Designing a minibinder against flagellar protein FlgN

The target was flagellar protein FlgN from a Deltaproteobacteria bacterium: MSNLLELYREQIRLLEELLELLRRDAQIIKSGSVEALDELIESNKKKETLALKVKVIEEEKRRLEADQGQAEEFEDRIRAIVQEIAQQGERNRVMLEGSLSLVRAMLGVLLPPQAYTPQGRPLSEILSRSRGKY

Starting binder: DFMKYYTEEEKKKYEKRTKKLMKTLKELKKKYGVKGALRKIAKKPELREMFLAVVEMYLAIEFLSGGDEEEIEKLLKMRKEIREELKEIANE

This is the structural model for those sequences.
């Protein structure tokens, strides 16, 4: 019974941490850093761990009888945070997709189109062939 | 437009950086050709970091587009091979 309140508080904390990671991802996307891939991989691992912890809390909440008064207030907070998470995820996706065409254009100055498509050759192979073919 | 999620300050910074990068790449290609530009990039630390930042952003976008563990390993291998190839070009 006292654990239900703690489960709500922990779920809110985990969701706020998840939202903060998404906000940091936005800054990584905007930064253009040589470390961006490593930072995003690390962020993604943390987000996966947080998502699993939230799922466990949701399963534990279903086993417990709810205190309706406190539950309503916490559910409103959770709903608001989940909405912010969805919004930040959509903003990050749009910024990423918008950046892709420009990144491809910059790579295309020196490299053939195959270098920067999902079905293309590895960039290392193309760099080697550019040296050899000329 | 994806720039709507940037503040005016962030938008100016992004546009200045990307314009400078594009101009630099085009000038290197014009002056030295493709092979010569890659050689110059490989040998000069500032140009190498600039080029690797563009490659890194491409790899980051590919990661976020569908990065399961197998794809992550491919991207890290590709990055390693690119960095090794640039070192070999620099030593020619």
């Amino acid at each position: 019974m006292s654990n239900l309140l703690e489960l709500y508080r922990e779920q809110i904390r985990l969701l706020e941490e998840l939202l903060e990671l998404l906000r940091r991802d936005a800054q990584i996307i905007k930064s253009g850093s040589v470390e961006a891939l490593d930072e995003l991989i690390e962020s993604n691992k943390k987000k996966e761990t947080l998502a699993l912890k939230v799922k466990v809390i949701e399963e534990e909440k279903r086993r417990l009888e709810a205190d309706q008064g406190q539950a309503e207030e916490f559910e409103d907070r959770i709903r608001a945070i989940v909405q912010e998470i969805a919004q930040q995820g959509e903003r990050n996706r749009v910024m990423l997709e918008g950046s892709l065409s420009l990144v491809r254009a910059m790579l295309g100055v020196l490299l053939p189109p195959q270098a920067y498509t999902p079905q293309g050759r590895p960039l290392s192979e193309i760099l080697s062939r550019s040296r050899g073919k000329y | 437009d994806f720039m709507k999620y940037y503040t005016e300050e962030e938008k100016k910074k992004y546009e200045k950086r990307t314009k400078k990068l594009m101009k630099t790449l085009k000038e290197l290609k014009k002056k030295y050709g493709v092979k010569g530009a890659l050689r110059k990039i490989a040998k000069k630390p500032e140009l190498r970091e600039m080029f690797l930042a563009v490659v890194e952003m491409y790899l980051a976008i590919e990661f976020l587009s569908g990065g399961d563990e197998e794809e992550i390993e491919k991207l890290l291998k590709m990055r390693k091979e690119i960095r090794e190839e640039l070192k070999e070009i620099a030593n020619e």

All structures and binding effects described here, however plausible, were computed rather than measured.

1. E10K+R17H+I89L gave a far poorer predicted binder than the starting design, which served as the reference. In the reference, binder E10 formed a salt bridge with target K30, and binder R17 hydrogen-bonded to the backbone of target K30 and S31. The mutant could not be placed reliably, so repulsion between the two lysines was only a possible explanation.

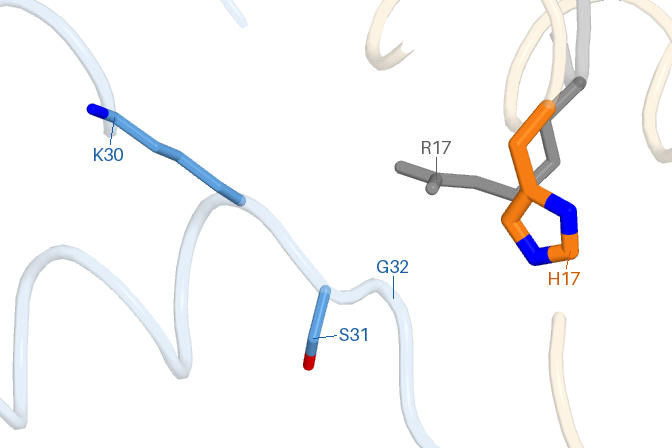
R17H laid onto the reference pose near target K30, S31 and G32, with the old side chain gray, the new one orange and target residues blue. Dashes in these pictures mark polar contacts in a single prediction; the description keeps to bonds found in a majority of the models.

2. For M22I+L38W+E49Q+L64I, the predicted effect was strongly negative. The binder moved: its residue 64 left target L40 and L96 for L18, L22 and K47, while its residue 38 left target L127 for L107, L110 and L111. The new shapes may have fitted the original arrangement badly.

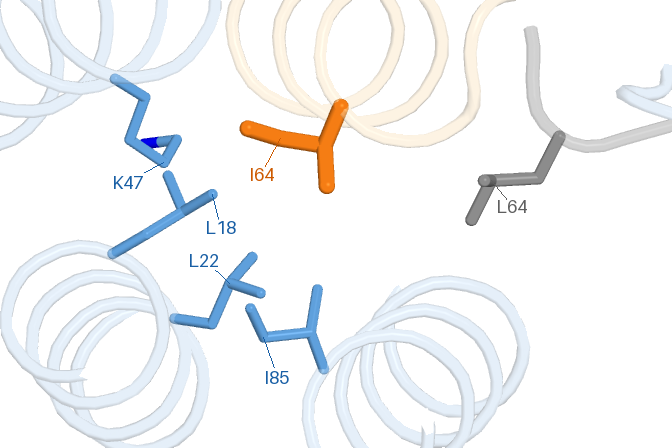
L64I near target L18, L22, K47 and I85, with the old binder laid onto the new pose.

3. E62A+L64K+R79Y was a poorer predicted binder. Binder K64 brought a charge against hydrophobic target L40, and binder Y79 could not keep the salt bridge to target D38. Either could have contributed, though the whole binder also shifted.

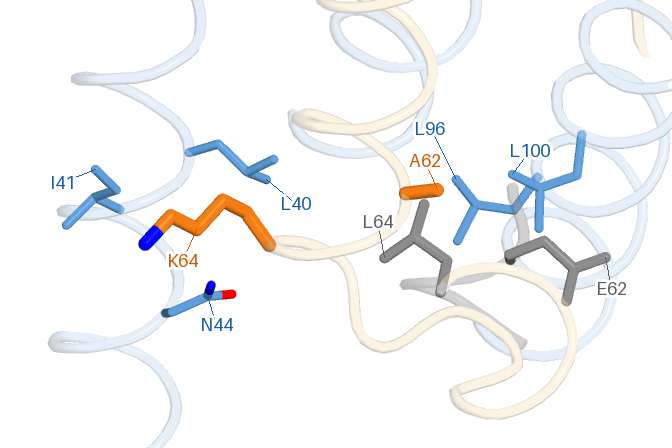
L64K and E62A near target L40, I41, N44 and L100, with the old binder laid onto the new pose.

4. V34D+F51I+M78N had a negative predicted effect. Binder M78 had rested against target L123, whereas asparagine only grazed target P122 and S124. The other two positions made little contact before or after, but binder K29 and A37 lost target L110, suggesting a cost in hydrophobic packing.

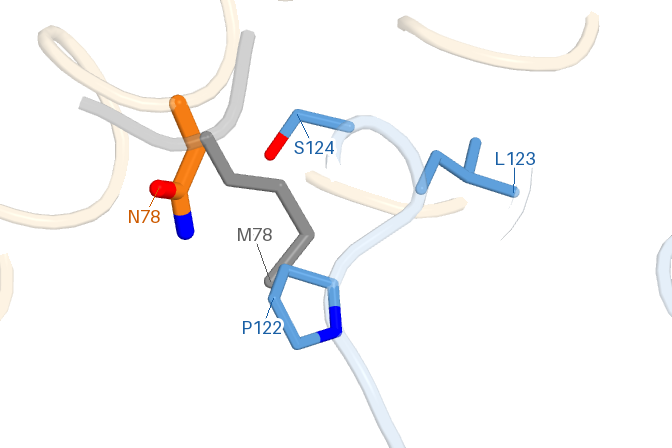
M78N beside target P122, L123 and S124.

5. F63Y+L64I+R79F+E92D produced a much poorer predicted binder. Binder Y63 gained a hydrogen bond to target N44, but positions 63 and 64 both lost target L40. The salt bridges from binder R79 to target D38 and binder E92 to target R131 also disappeared. These losses probably outweighed the new bond.

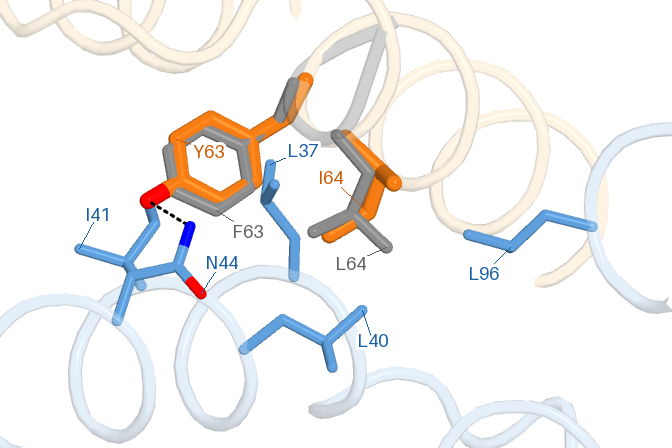
F63Y and L64I among target L37, L40, I41, N44 and L96.

6. The predicted effect of T18S+M22F+E56D+L64M was about neutral, and the reference stayed. Binder D56 hydrogen-bonded to the backbone of target A36 and L37, binder M64 kept target L40 and L96, and binder F22 added target L102 and V109. Lost salt bridges to target R131 may have offset any gains.

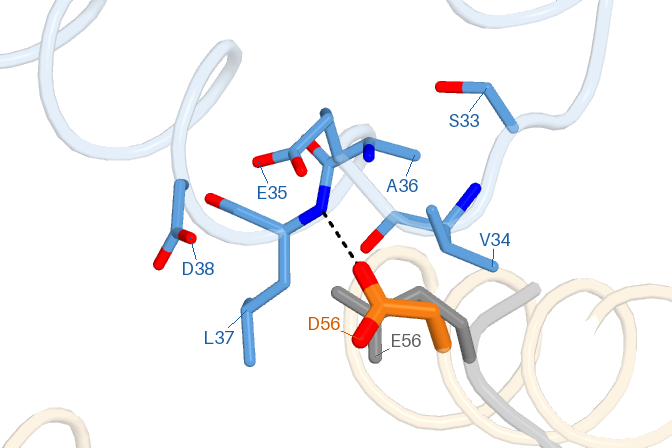
E56D beside target residues S33 to D38.

7. F51Q+Y58E+F63M was a far poorer predicted binder. Binder Y58 had lain against target L100, V103, L107 and Y116, and binder F63 against target L37, L40, I41 and N44. A carboxylate would presumably be costly to bury in the first patch, but no dependable model of the mutant complex emerged.

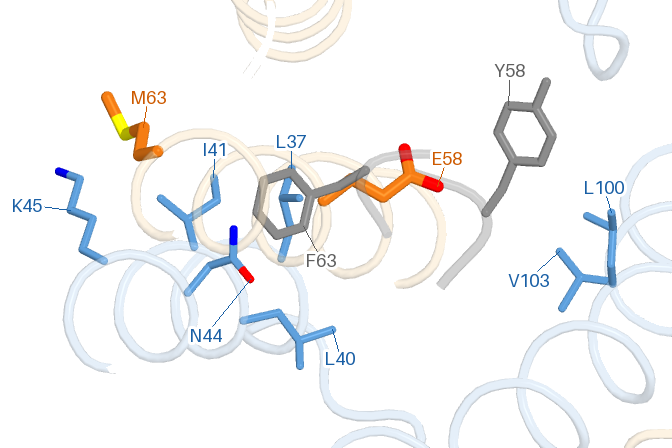
Y58E and F63M laid onto the reference pose near target L37, L40, I41, N44, L100 and V103.

8. With V54L+R79I+E81R, the predicted effect was negative. Binder residue 54 still touched target M106 and L107, while residue 81 traded its hydrogen bond to target S124 for the backbone of G120 and R121. Binder I79 gave up the salt bridge to target D38, a plausible cost shared with mutants 3 and 5.

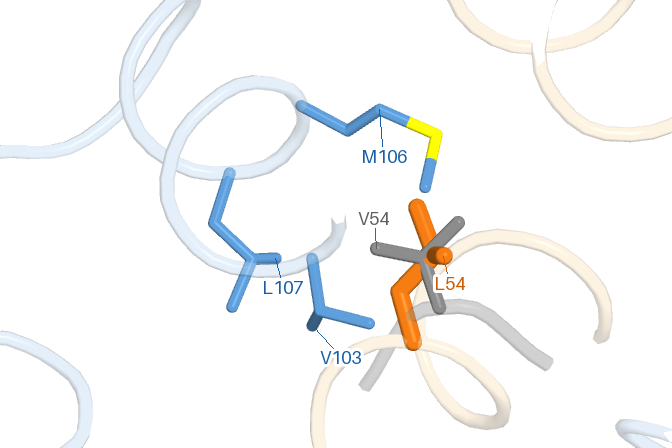
V54L next to target V103, M106 and L107.

9. E10R+L38F+L76Y had a strongly negative predicted effect. As in mutant 1, a positive side chain replaced the binder glutamate paired with target K30, and the binder's placement became uncertain. Charge reversal was a reasonable suspect, although the two new aromatic rings could also have interfered.

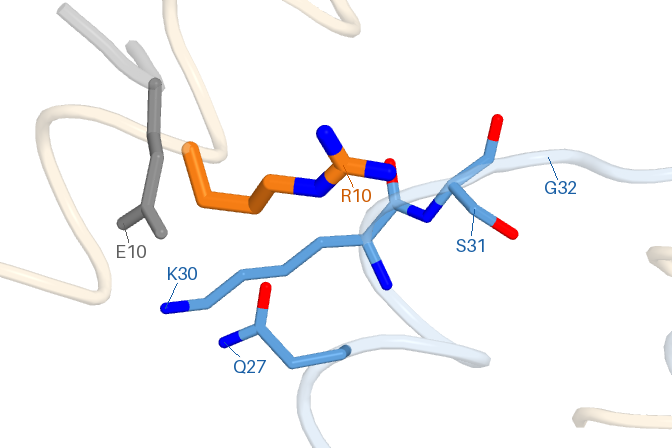
E10R laid onto the reference pose near target Q27, K30, S31 and G32.

10. L59F+F63Y+L64M gave a better predicted binder and became the reference. Binder residue 59 switched from target L37 to Y116, the hydroxyl of binder Y63 hydrogen-bonded to target N44, and binder M64 added target N44 while keeping L40 and L96. Flexible methionine may have suited this site better than the branched isoleucine that accompanied Y63 in mutant 5, but no mutation's contribution was isolated.

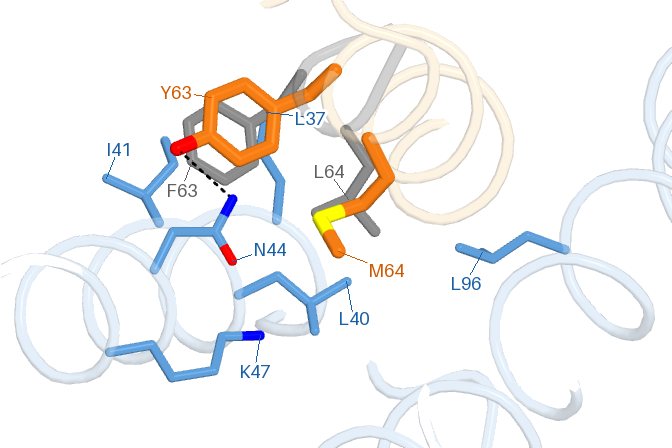
F63Y and L64M among target L37, L40, I41, N44, K47 and L96.

11. Against the new reference, E10S+R17H+K35R+A60N was a much poorer predicted binder. It replaced both binder side chains that had made polar contacts with target K30, and put a larger, polar residue near target L37 and L40. Either change could have hurt; the modelled complex was too uncertain to tell.

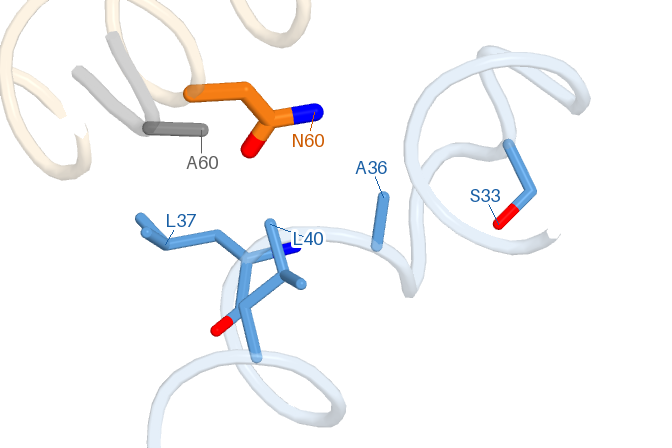
A60N near target S33, A36, L37 and L40.

12. The predicted effect of K29M+I41V+L52I+F59W was strongly negative. Binder M29 still touched target V109 but lost lysine's hydrogen bond to its backbone. Binder W59 lost target Y116 and only brushed L37, perhaps because tryptophan was too large to sit as phenylalanine had.

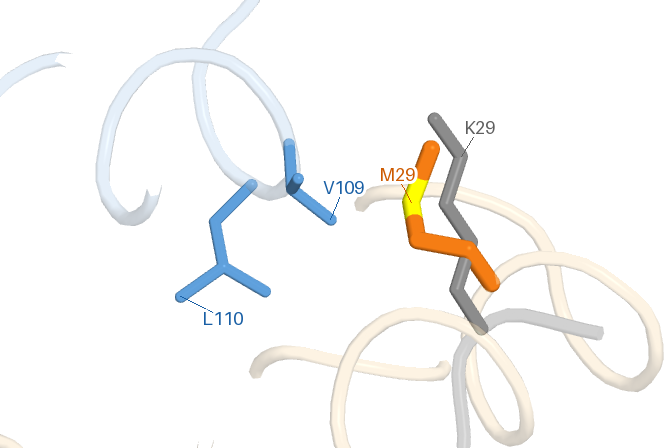
K29M beside target V109 and L110.

13. K29V+F51R+V55S+M64N yielded a far poorer predicted binder. Binder residue 51 lost target L107, L110 and L111, residue 64 lost most of its packing, and residue 29 no longer hydrogen-bonded to target V109. The binder settled differently, plausibly because polar side chains had replaced much of its hydrophobic face.

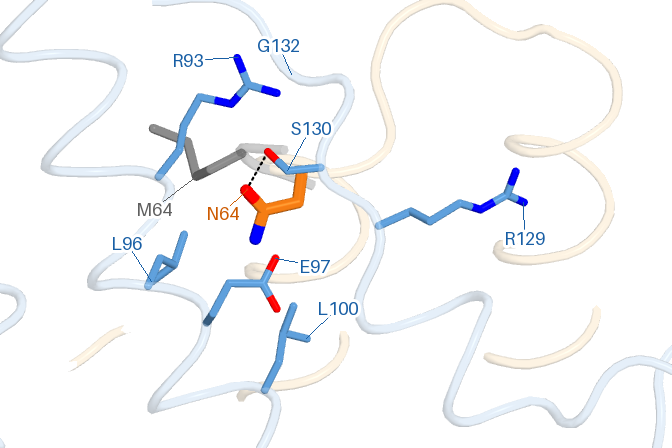
M64N with target R93, L96, E97 and L100.

14. M22Y+K35E+E56S left predicted binding about unchanged and was not kept. Binder E35 turned a like-charge approach to target R131 into a salt bridge, and binder S56 hydrogen-bonded to the backbone of target V34. Packing lost elsewhere, at target V103, L110 and L111, may have cancelled these gains.

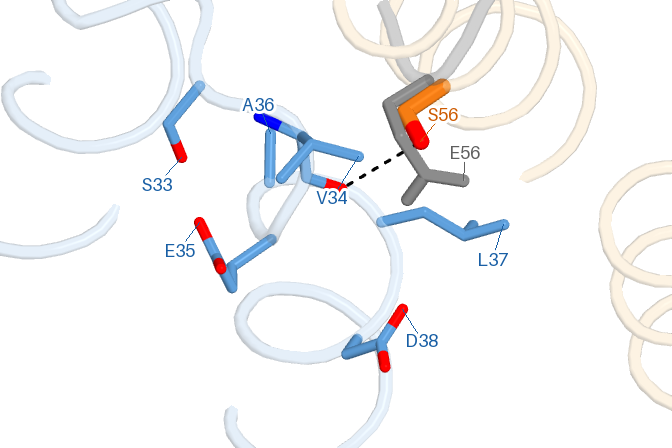
E56S beside target residues S33 to D38.

15. A53G+E56S+I72A+R79K had a positive predicted effect, and this mutant became the reference. Binder S56 hydrogen-bonded to the backbone of target V34, A36 and L37, where glutamate had bonded only to L37. Binder K79 kept the salt bridge to target D38 and also reached the backbone of target V34, while binder A72 newly touched target I41. Smaller side chains may have allowed a closer fit; since E56S also appeared in neutral mutant 14, it could not take the credit alone.

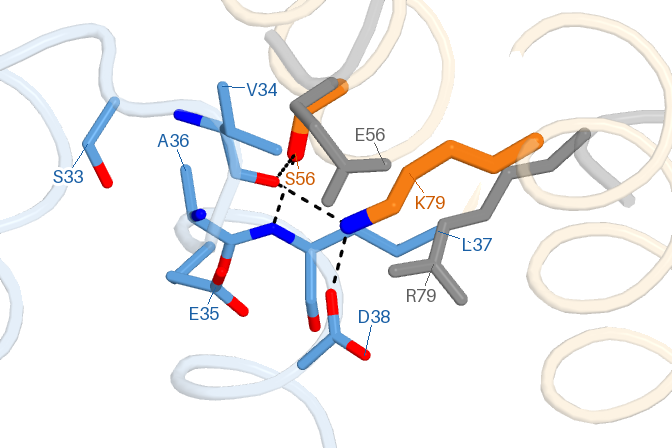
E56S and R79K around target residues S33 to D38.

16. E10N+K29R+F51Y+E62D was a much poorer predicted binder. Binder N10 lost the salt bridge to target K30, the binder moved, and its F2 left target V94, M95 and G98. New hydrogen bonds from binder Y51 to the backbone of target L110 and L111 apparently did not compensate, nor did a salt bridge from binder D62 to target R129.

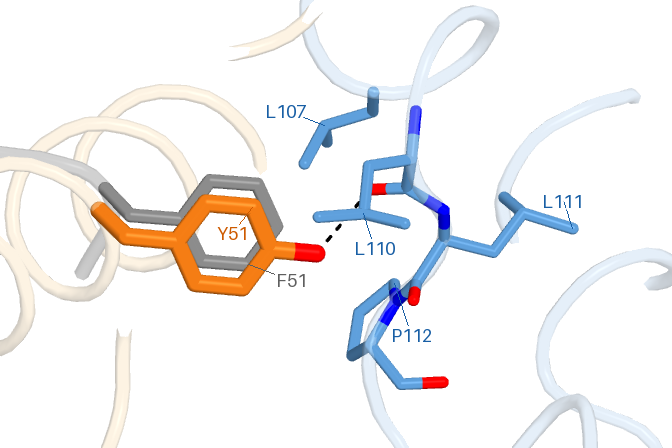
F51Y near target L107, L110, L111 and P112.

17. For Y5M+E49H+F59D, the predicted effect was strongly negative. Binder M5 and H49 kept their predecessors' contacts, whereas binder D59 lost target Y116 and set a charge against target L37. That made F59D the likeliest cause, though it was not tested alone.

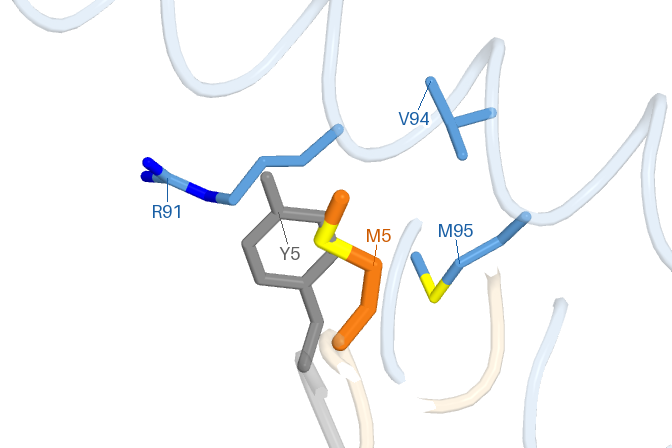
Y5M next to target R91, V94 and M95.

18. G53A+S56D+F59L was about as good a predicted binder as the reference, which was retained. Binder D56 kept hydrogen bonds to the backbone of target A36 and L37, and binder A53 rested on target V34. Binder L59 lost target Y116 but kept L37, suggesting that hydrophobicity mattered more here than an aromatic ring.

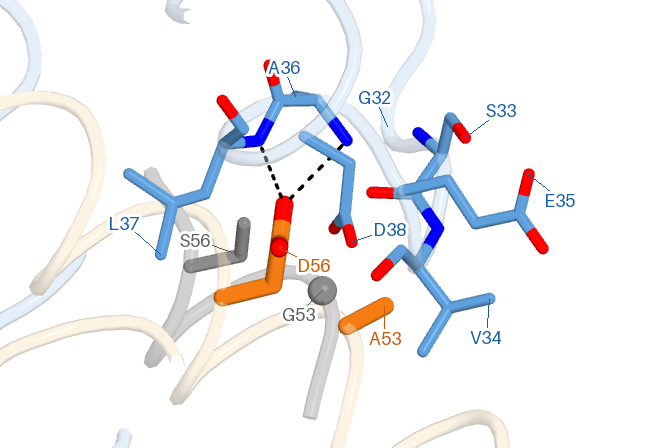
S56D and G53A beside target residues G32 to D38.

The best design was mutant 15, a far better predicted binder than the start, with a confidently modelled interface. It carried A53G+E56S+L59F+F63Y+L64M+I72A+R79K.

Final sequence: DFMKYYTEEEKKKYEKRTKKLMKTLKELKKKYGVKGALRKIAKKPELREMFLGVVSMYFAIEYMSGGDEEEAEKLLKMKKEIREELKEIANE

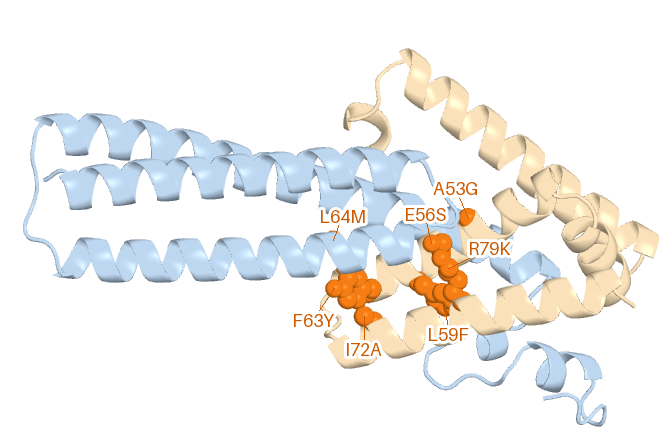
The final complex, with the target pale blue, the binder pale orange and side chains that differ from the start as orange spheres.

The predictions favored a hydrophobic face on the binder's third helix. Binder F51, V54, Y58 and I61 covered target L96, L100, V103, M106, L107 and L111. Phenylalanine or leucine suited binder position 59 beside target L37, and the best combination set binder Y63 and M64 against target L40, I41 and N44, with a hydrogen bond from the tyrosine. The binder's first helix extended the packing over target L102, M106 and V109.

Around this face, the predictions favored polar anchors: binder E10 and R17 at target K30, binder K29 at the backbone of target V109, and lysine or arginine at binder position 79 opposite target D38. At binder position 56, serine or aspartate offered short hydrogen-bonding partners for the backbone of target A36 and L37.

Predicted binding was poorer in mutants that removed those anchors, put charged or small polar residues at binder positions 51, 58, 59 or 64, or introduced W59 or I64. Because every mutant combined several mutations, these preferences remained inferences about the individual positions.